Designing an antibody Fv against an Erythrobacter DUF3297 protein

The target is a DUF3297 family protein from Erythrobacter sp.: MSEETNPATNSGDVPPDHLSVNPRNSAFDAEVLGRGVGIKFKGRVRTDIEEYSISEGWVRVQAGKTTDRKGQPLTIKLNGPVEAWFEDLGENPPVAKKS

The starting Fv, with VH and VL each numbered sequentially: VH: EVQLVESGGGLIQPGGSLRLSCVVSGFTLGDYDISWIRQAPGKGLEWVSVIDFDGITNYADSVKGRFTISRDSSQNTLYLQMNSLRAEDTAVYYCARGYRRNSAWGQGTLVTVSS VL: DIQMTQSPSPLSASVGDRVTITCQASQDITYRFNWYQQKPGKAPKLLIHDVFLLQAGVPSRFSGSGSGTDFTFTISSLQPEDIATYYCQQYSSGTYTFGGGTKVEIK

The predicted pose of the binder on its target:
Amino acid sequence: MSEETNPATNSGDVPPDHLSVNPRNSAFDAEVLGRGVGIKFKGRVRTDIEEYSISEGWVRVQAGKTTDRKGQPLTIKLNGPVEAWFEDLGENPPVAKKS
Amino acid sequence: EVQLVESGGGLIQPGGSLRLSCVVSGFTLGDYDISWIRQAPGKGLEWVSVIDFDGITNYADSVKGRFTISRDSSQNTLYLQMNSLRAEDTAVYYCARGYRRNSAWGQGTLVTVSS
Amino acid sequence: DIQMTQSPSPLSASVGDRVTITCQASQDITYRFNWYQQKPGKAPKLLIHDVFLLQAGVPSRFSGSGSGTDFTFTISSLQPEDIATYYCQQYSSGTYTFGGGTKVEIK
């Protein structure tokens, strides 16, 4: 697998800087998501994150049970350090994080 | 490797109490959302309760006020305290890791509530 | 709460058949939708998350599609080891709701 340098300095086989599970979002990438992406936010592994940016330092999560006027869950942006890795690489995968 | 192992199931009379345990390994319990999900014999899956990584809890309406989810991160153990048990609480109880998706499950422990 | 209605329930098919299971949500849940497999006597296993994304190690004969309220799970060529009950699940609005399940048998 190829390596590439992004605004967040990363080496090895790592997830992209910006990723979303929402197919209507420009950061959606089914091939990337299909590998499984682990995400750590502010030092804690999270399984509720629907979008992140490593270089900008934020994640997007559902805001509890709150919904918008169309009945969709409201999401909120939380600022903080983000790290991500591919779950198909087993133990100790390369980690994407802001340099 | 990620493992979740439930225990504490058994036979109890209606109105009784029981505490289930879920011992985890291969991950840090306090880093993840963890749920209890149950399955009555011959029936489908029903979510029971969750504790998130911040310790905030939520419950299905059918168990609110009777069940309490908790954890002891130093022992990597999740608990479900079940009080005022009813026949309809009879089920296999699973613990499962995750919020958006439950990617790791235990093998379950059977709770039977019967006279 | 969001209700999830699965069909068919049950389903019998022959080895090699294409199997299709559908699930309908009572309201728009966009992509917040998963499929689980439960083999007899075993715990459930996540197969497909977020509509169509296969978990690592899941065979490519399994696929998912749909959006909004209507979702489809497909096994392109049924194998003997696919005998199981399949459950859909939504995770929208901070709650989890499972469908009633579809038992797939080989005949």

All structures here are modeled, so every effect on binding is a prediction, not a measurement.

Round 1. Problem: VL Ser92, in CDR-L3, grazes the target's Gln62 and Pro73. What happens with Ser92 to Glu?

Solution: The mutation is predicted to be neutral. Glu92 rests against Pro73 and VH Arg100 meets Gln62, but VL Ser93 and Gly94 lose their backbone hydrogen bonds to Gln62. The gains and losses may cancel, and the starting design remains the running best.

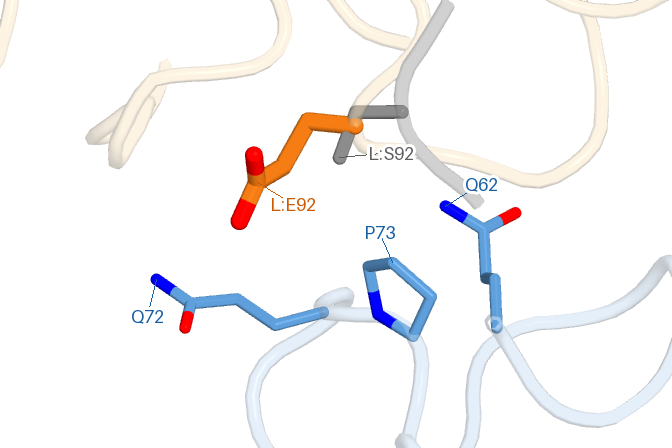
VL Ser92 to Glu near Gln62, Gln72 and Pro73, with the old side chain gray, the new one orange and target residues blue. Throughout, dashed lines are the polar contacts of just the one model drawn; the description keeps to bonds found in a majority of the models.

Round 2. Problem: VH Gly98, in CDR-H3, lightly brushes the target's Thr47. How does the more rigid Gly98 to Pro fare?

Solution: Predicted affinity holds about level, so Gly98 stays. Proline makes no lasting target contact. Elsewhere, VH gains contacts with the target's Gly36, Asp48 and Glu87 while CDR-L3 loses hydrogen bonds to Gln62, apparently an even trade.

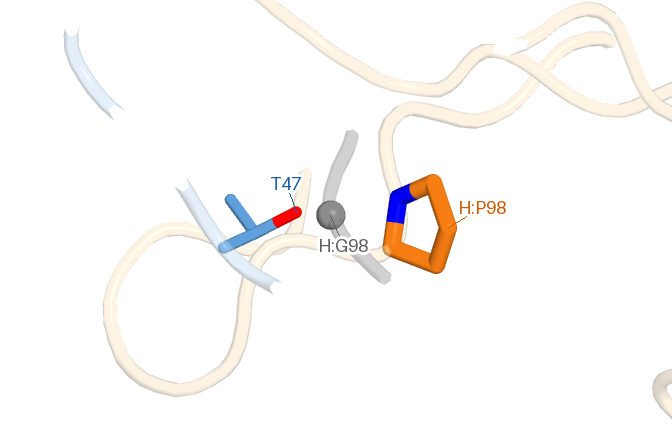
VH Gly98 to Pro beside the target's Thr47.

Round 3. Problem: VH Phe53, in CDR-H2, lies against the target's Arg44 and Arg46, with a backbone hydrogen bond to Arg44. What does Phe53 to Gly do?

Solution: The score is about the same, and Phe53 is retained. Glycine only skims Arg44, so the ring's contacts seem to contribute little in this design.

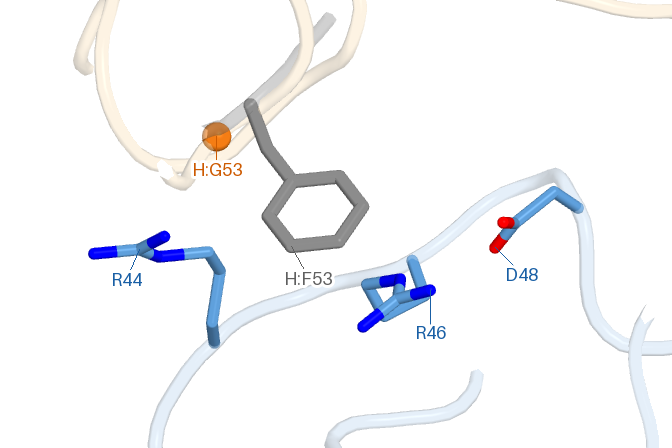
VH Phe53 to Gly with the target's Arg44, Arg46 and Asp48.

Round 4. Problem: VH Asp31, in CDR-H1, makes glancing contact with the target's Val45. What comes of Asp31 to Ile?

Solution: It is predicted to be neutral and is not kept. Isoleucine leans on Arg44 and forms a backbone-to-backbone hydrogen bond with Val45, perhaps just making up for the loss of a negative charge near that arginine.

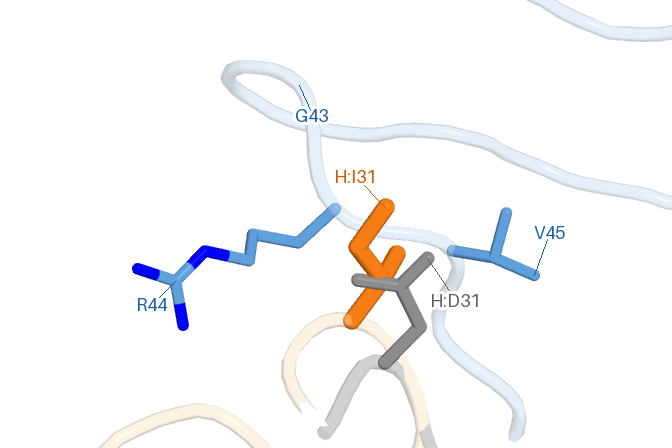
VH Asp31 to Ile beside the target's Gly43, Arg44 and Val45.

Round 5. Problem: VL Tyr31, in CDR-L1, sits against the target's Val21, Asn22, Pro23 and Glu50, and hydrogen bonds to Glu50. How does Tyr31 to Arg compare?

Solution: The variant is predicted to bind more weakly and is dropped. It cannot be placed reliably on the target, so its contacts are unknown. Arginine could in principle pair with Glu50, but probably covers the valine and proline less well than a ring does.

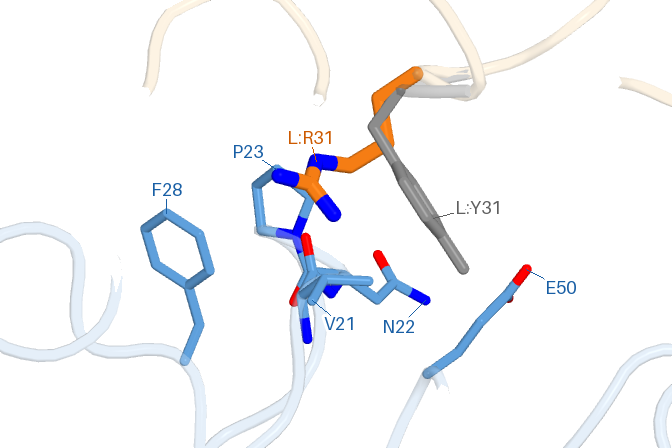
VL Tyr31 to Arg, laid onto the earlier design's pose, with the target's Val21, Asn22, Pro23, Phe28 and Glu50.

Round 6. Problem: VL Tyr31 meets the target's Val21 to Pro23 loop and hydrogen bonds to Glu50. What about Tyr31 to Phe, which removes only the hydroxyl?

Solution: Predicted affinity rises, and this becomes the running best. Phe31 touches the same residues without the hydrogen bond. The ring appears to be what matters, and the hydroxyl may have cost more to pull out of water than its bond repaid.

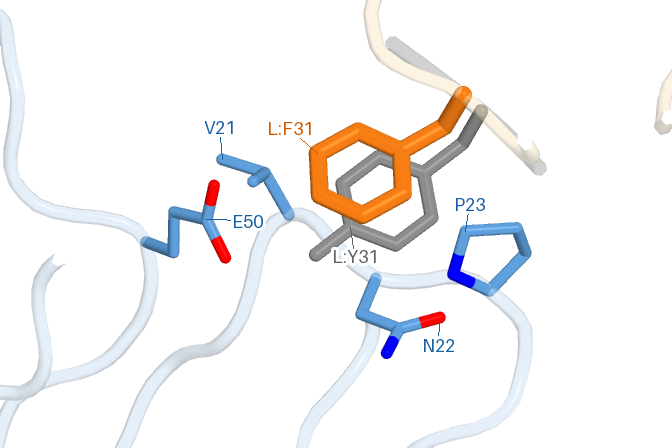
VL Tyr31 to Phe with the target's Val21, Asn22, Pro23 and Glu50.

Round 7. Problem: VL Leu54, in CDR-L2, just reaches the target's Gly34. What is the effect of Leu54 to Pro?

Solution: The prediction hardly moves, and Leu54 stays. Proline makes the same faint contact, suggesting that little depends on this side chain.

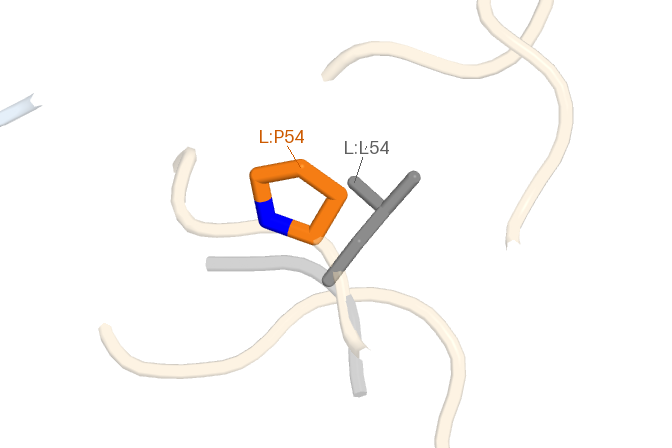
VL Leu54 to Pro, with no target residue close enough to draw.

Round 8. Problem: VH Asp54, in CDR-H2, grazes the target's Arg44. How does Asp54 to Glu, the same charge with a longer reach, perform?

Solution: It is superior by the score and joins VL Phe31 in the running best. Glu54 has no persistent target contact. VH Arg101 gains a hydrogen bond to the target's Thr47 backbone, while VH Gly30 and Tyr32 let go of Arg44 and Val45. The benefit may be indirect, as these contacts do not clearly explain it.

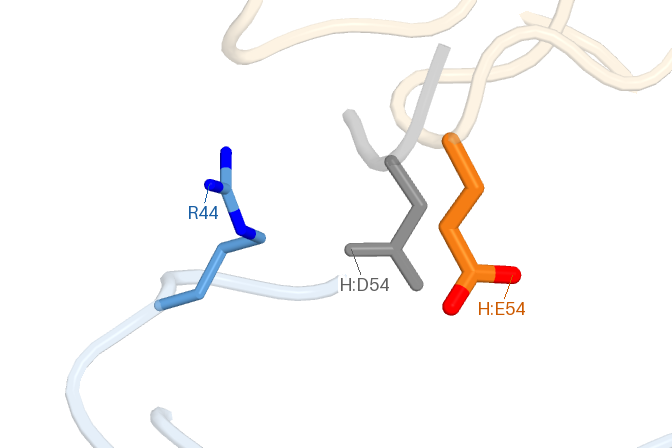
VH Asp54 to Glu near the target's Arg44.

Round 9. Problem: VL Phe31 covers the target's Val21, Asn22, Pro23 and Glu50. What follows from Phe31 to Leu?

Solution: Predicted affinity falls sharply, and Phe31 stays. The model finds no dependable binding arrangement. Leucine is hydrophobic too, so this patch probably needs the breadth and flatness of an aromatic ring.

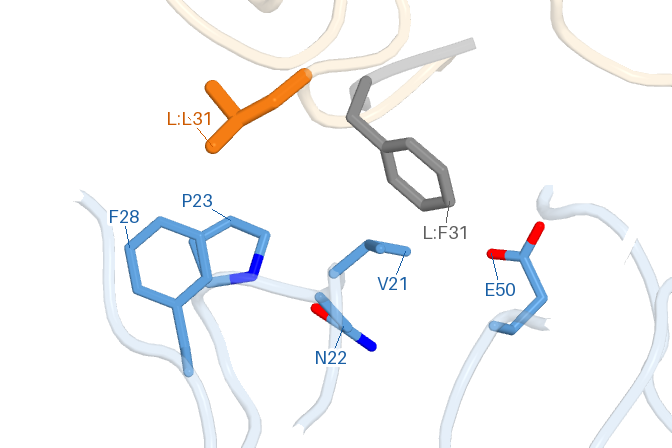
VL Phe31 to Leu with the target's Val21, Asn22, Pro23, Phe28 and Glu50.

Round 10. Problem: VH Arg100, in CDR-H3, lightly touches the target's Asp48 and Gln62. What does Arg100 to Phe bring?

Solution: The mutation is predicted to be deleterious and is discarded. Phe100 rests on Asp48, and VH Asp33 now lies near that like charge. VL Thr30 trades its contact with the target's Arg24 for a hydrogen bond to Gln72, and the salt bridges from VH Asp31 to Arg44 and VL Asp28 to Arg24 disappear. A positive side chain likely suits this acidic neighborhood better.

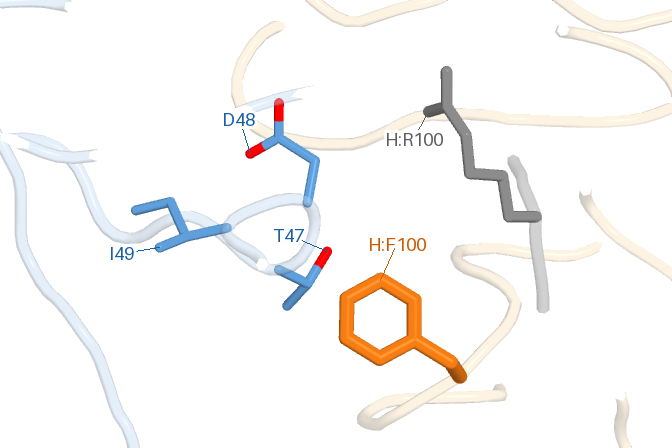
VH Arg100 to Phe, with the old binder laid onto the new pose, beside the target's Thr47, Asp48 and Ile49.

Round 11. Problem: VL Arg32, in CDR-L1, forms a salt bridge with the target's Glu50 and lies against Pro73. How does Arg32 to Leu turn out?

Solution: The variant is predicted to bind much more weakly and is rejected. Its position on the target becomes uncertain. Leucine cannot pair with Glu50, which suggests that the salt bridge is an anchor.

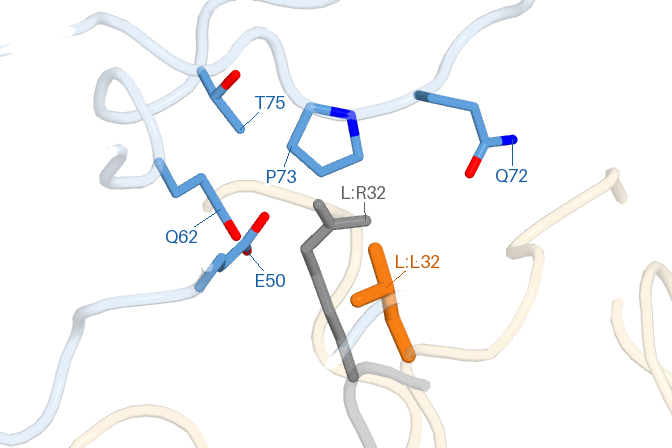
VL Arg32 to Leu with the target's Glu50, Gln62, Gln72, Pro73 and Thr75.

Round 12. Problem: VL Thr30, in CDR-L1, rests against the target's Arg24. What happens with Thr30 to Ala?

Solution: It is inferior by the score, so Thr30 stays. Alanine only brushes Gln72, and the binder shifts, losing the VL Asp28 salt bridge to Arg24 and contacts with the target's Ala30 and Thr47. Threonine may help hold the whole Fv in register.

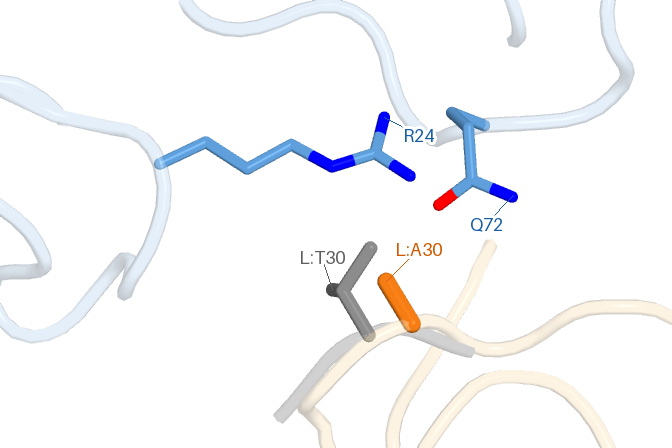
VL Thr30 to Ala near the target's Arg24 and Gln72.

Round 13. Problem: VL Ser92 still only skims the target's Gln62 and Pro73. What about Ser92 to Gly?

Solution: Predicted affinity is essentially unchanged, and serine is kept. Glycine grazes Pro73, and VL Ser93 loses its backbone hydrogen bond to Gln62. With glutamate also neutral, this position looks tolerant.

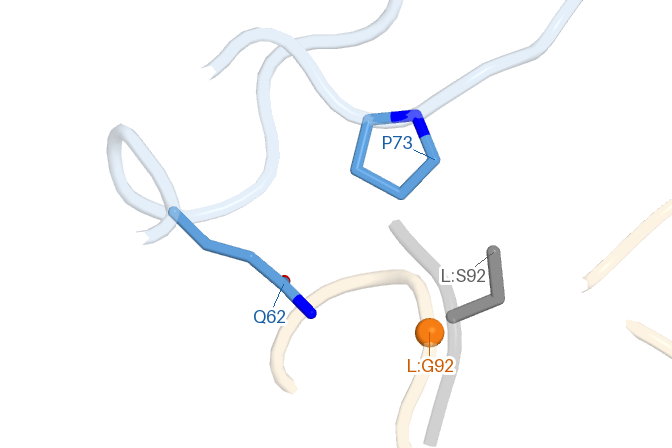
VL Ser92 to Gly with the target's Gln62 and Pro73.

Round 14. Problem: In the running best, VH Asp31 now forms a salt bridge with the target's Arg44. How does Asp31 to Ser fare?

Solution: Predicted affinity falls, and Asp31 remains. Serine only just reaches Val45, and contacts with the target's Arg24 and Thr47 vanish too. Isoleucine was tolerated in round 4, but it lay against Arg44, in a design without this bridge. Serine offers neither charge nor bulk, which may be the difference.

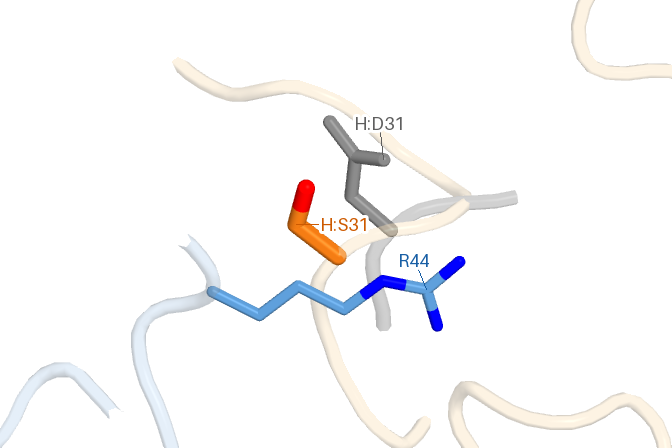
VH Asp31 to Ser beside the target's Arg44.

Round 15. Problem: VL Phe31 lies across the target's Val21, Asn22, Pro23 and Glu50. What does Phe31 to Lys do?

Solution: It is predicted to be strongly deleterious and is set aside. No trustworthy placement emerges. As with arginine, a positive charge near Glu50 seems unable to replace the ring.

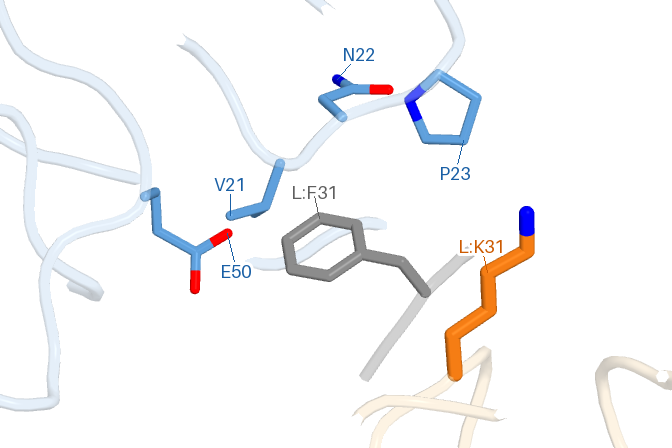
VL Phe31 to Lys with the target's Val21, Asn22, Pro23 and Glu50.

Round 16. Problem: VL Phe33, in CDR-L1, has no lasting contact with the target. What is the result of Phe33 to Val?

Solution: The variant is predicted to bind much more tightly and becomes the running best. Val33 does not engage the target either. VH Arg100 now hydrogen bonds to the backbone of the target's Thr47 and Ile49, while VH Arg101 gives up Thr47. VH Asn58 meets the target's Lys65, and VH Lys64 no longer sits near that like charge. The smaller side chain may let the loops settle differently, though the contacts do not show how.

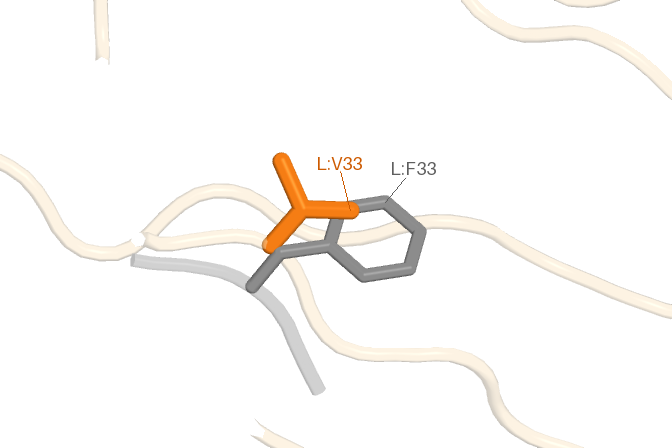
VL Phe33 to Val, with no target residue near enough to draw.

Round 17. Problem: VH Phe53 now lies against the target's Arg46. How does Phe53 to Arg compare?

Solution: It is far inferior by the score, and Phe53 stays. Arg53 puts a positive charge beside Arg46. VH Arg100 leaves the target's Thr47 and Ile49 for Gln62, and VH Asn58 loses Lys65. Since glycine was tolerated in an earlier design, repulsion is a likelier cause than the missing ring.

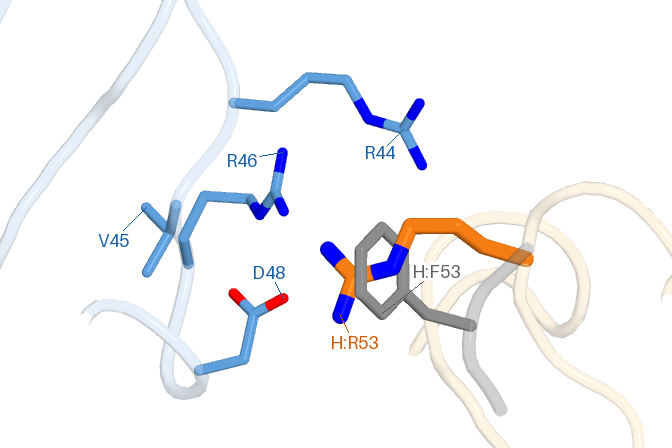
VH Phe53 to Arg with the target's Arg44, Val45, Arg46 and Asp48.

Round 18. Problem: VL Gly94, in CDR-L3, lightly touches the target's Gly64. What comes of Gly94 to Lys?

Solution: Predicted affinity drops steeply, and the mutation is not kept. Lys94 presses against the target's Lys65. VH Arg100 gains contact with Asp48 but loses its bond to Ile49, and VH Asn102 releases Thr47. Added bulk, like charge or the loss of glycine's flexibility could each be responsible.

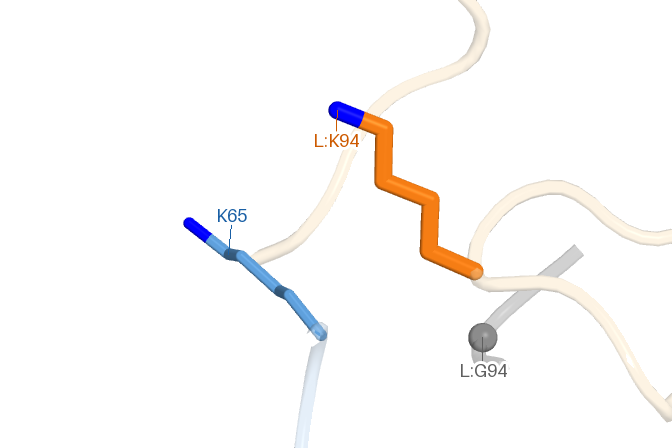
VL Gly94 to Lys beside the target's Lys65.

The best design overall comes from round 16 and carries VL Tyr31 to Phe, VH Asp54 to Glu and VL Phe33 to Val. It is predicted to bind much more tightly than the start, with a confidently modeled interface.

Its sequence: VH: EVQLVESGGGLIQPGGSLRLSCVVSGFTLGDYDISWIRQAPGKGLEWVSVIDFEGITNYADSVKGRFTISRDSSQNTLYLQMNSLRAEDTAVYYCARGYRRNSAWGQGTLVTVSS VL: DIQMTQSPSPLSASVGDRVTITCQASQDITFRVNWYQQKPGKAPKLLIHDVFLLQAGVPSRFSGSGSGTDFTFTISSLQPEDIATYYCQQYSSGTYTFGGGTKVEIK

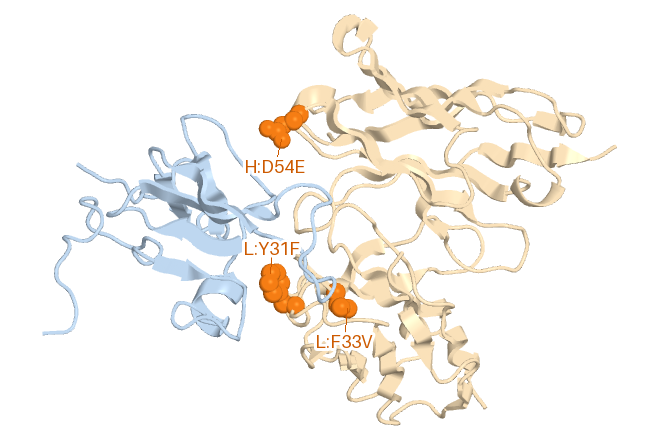
The final complex, with the target pale blue, the binder pale orange and side chains that differ from the start as orange spheres.

So what does this target want? The predictions favor an interface built around CDR-L1. VL position 31 needs an aromatic ring, preferably phenylalanine, over the target's Val21 to Pro23 loop, and VL Arg32 supplies the partner for Glu50. VL Thr30 and Asp28 hold the target's Arg24. Nearby, VL Phe52 and Leu53 cover the target's Phe28, Ala30 and Leu33, though neither was varied.

On VH, the predictions favor Asp31 opposite the target's Arg44, and Arg100 bonding to the backbone around Asp48. Residues that make no steady contact matter too: valine is preferred over phenylalanine at VL 33, and glutamate over aspartate at VH 54.

The predictions argue against non-aromatic residues at VL 31, removing the charge at VL 32 or VH 100, and shrinking VL Thr30. They also warn against positive side chains at VH 53 and VL 94, which face the target's own Arg46 and Lys65.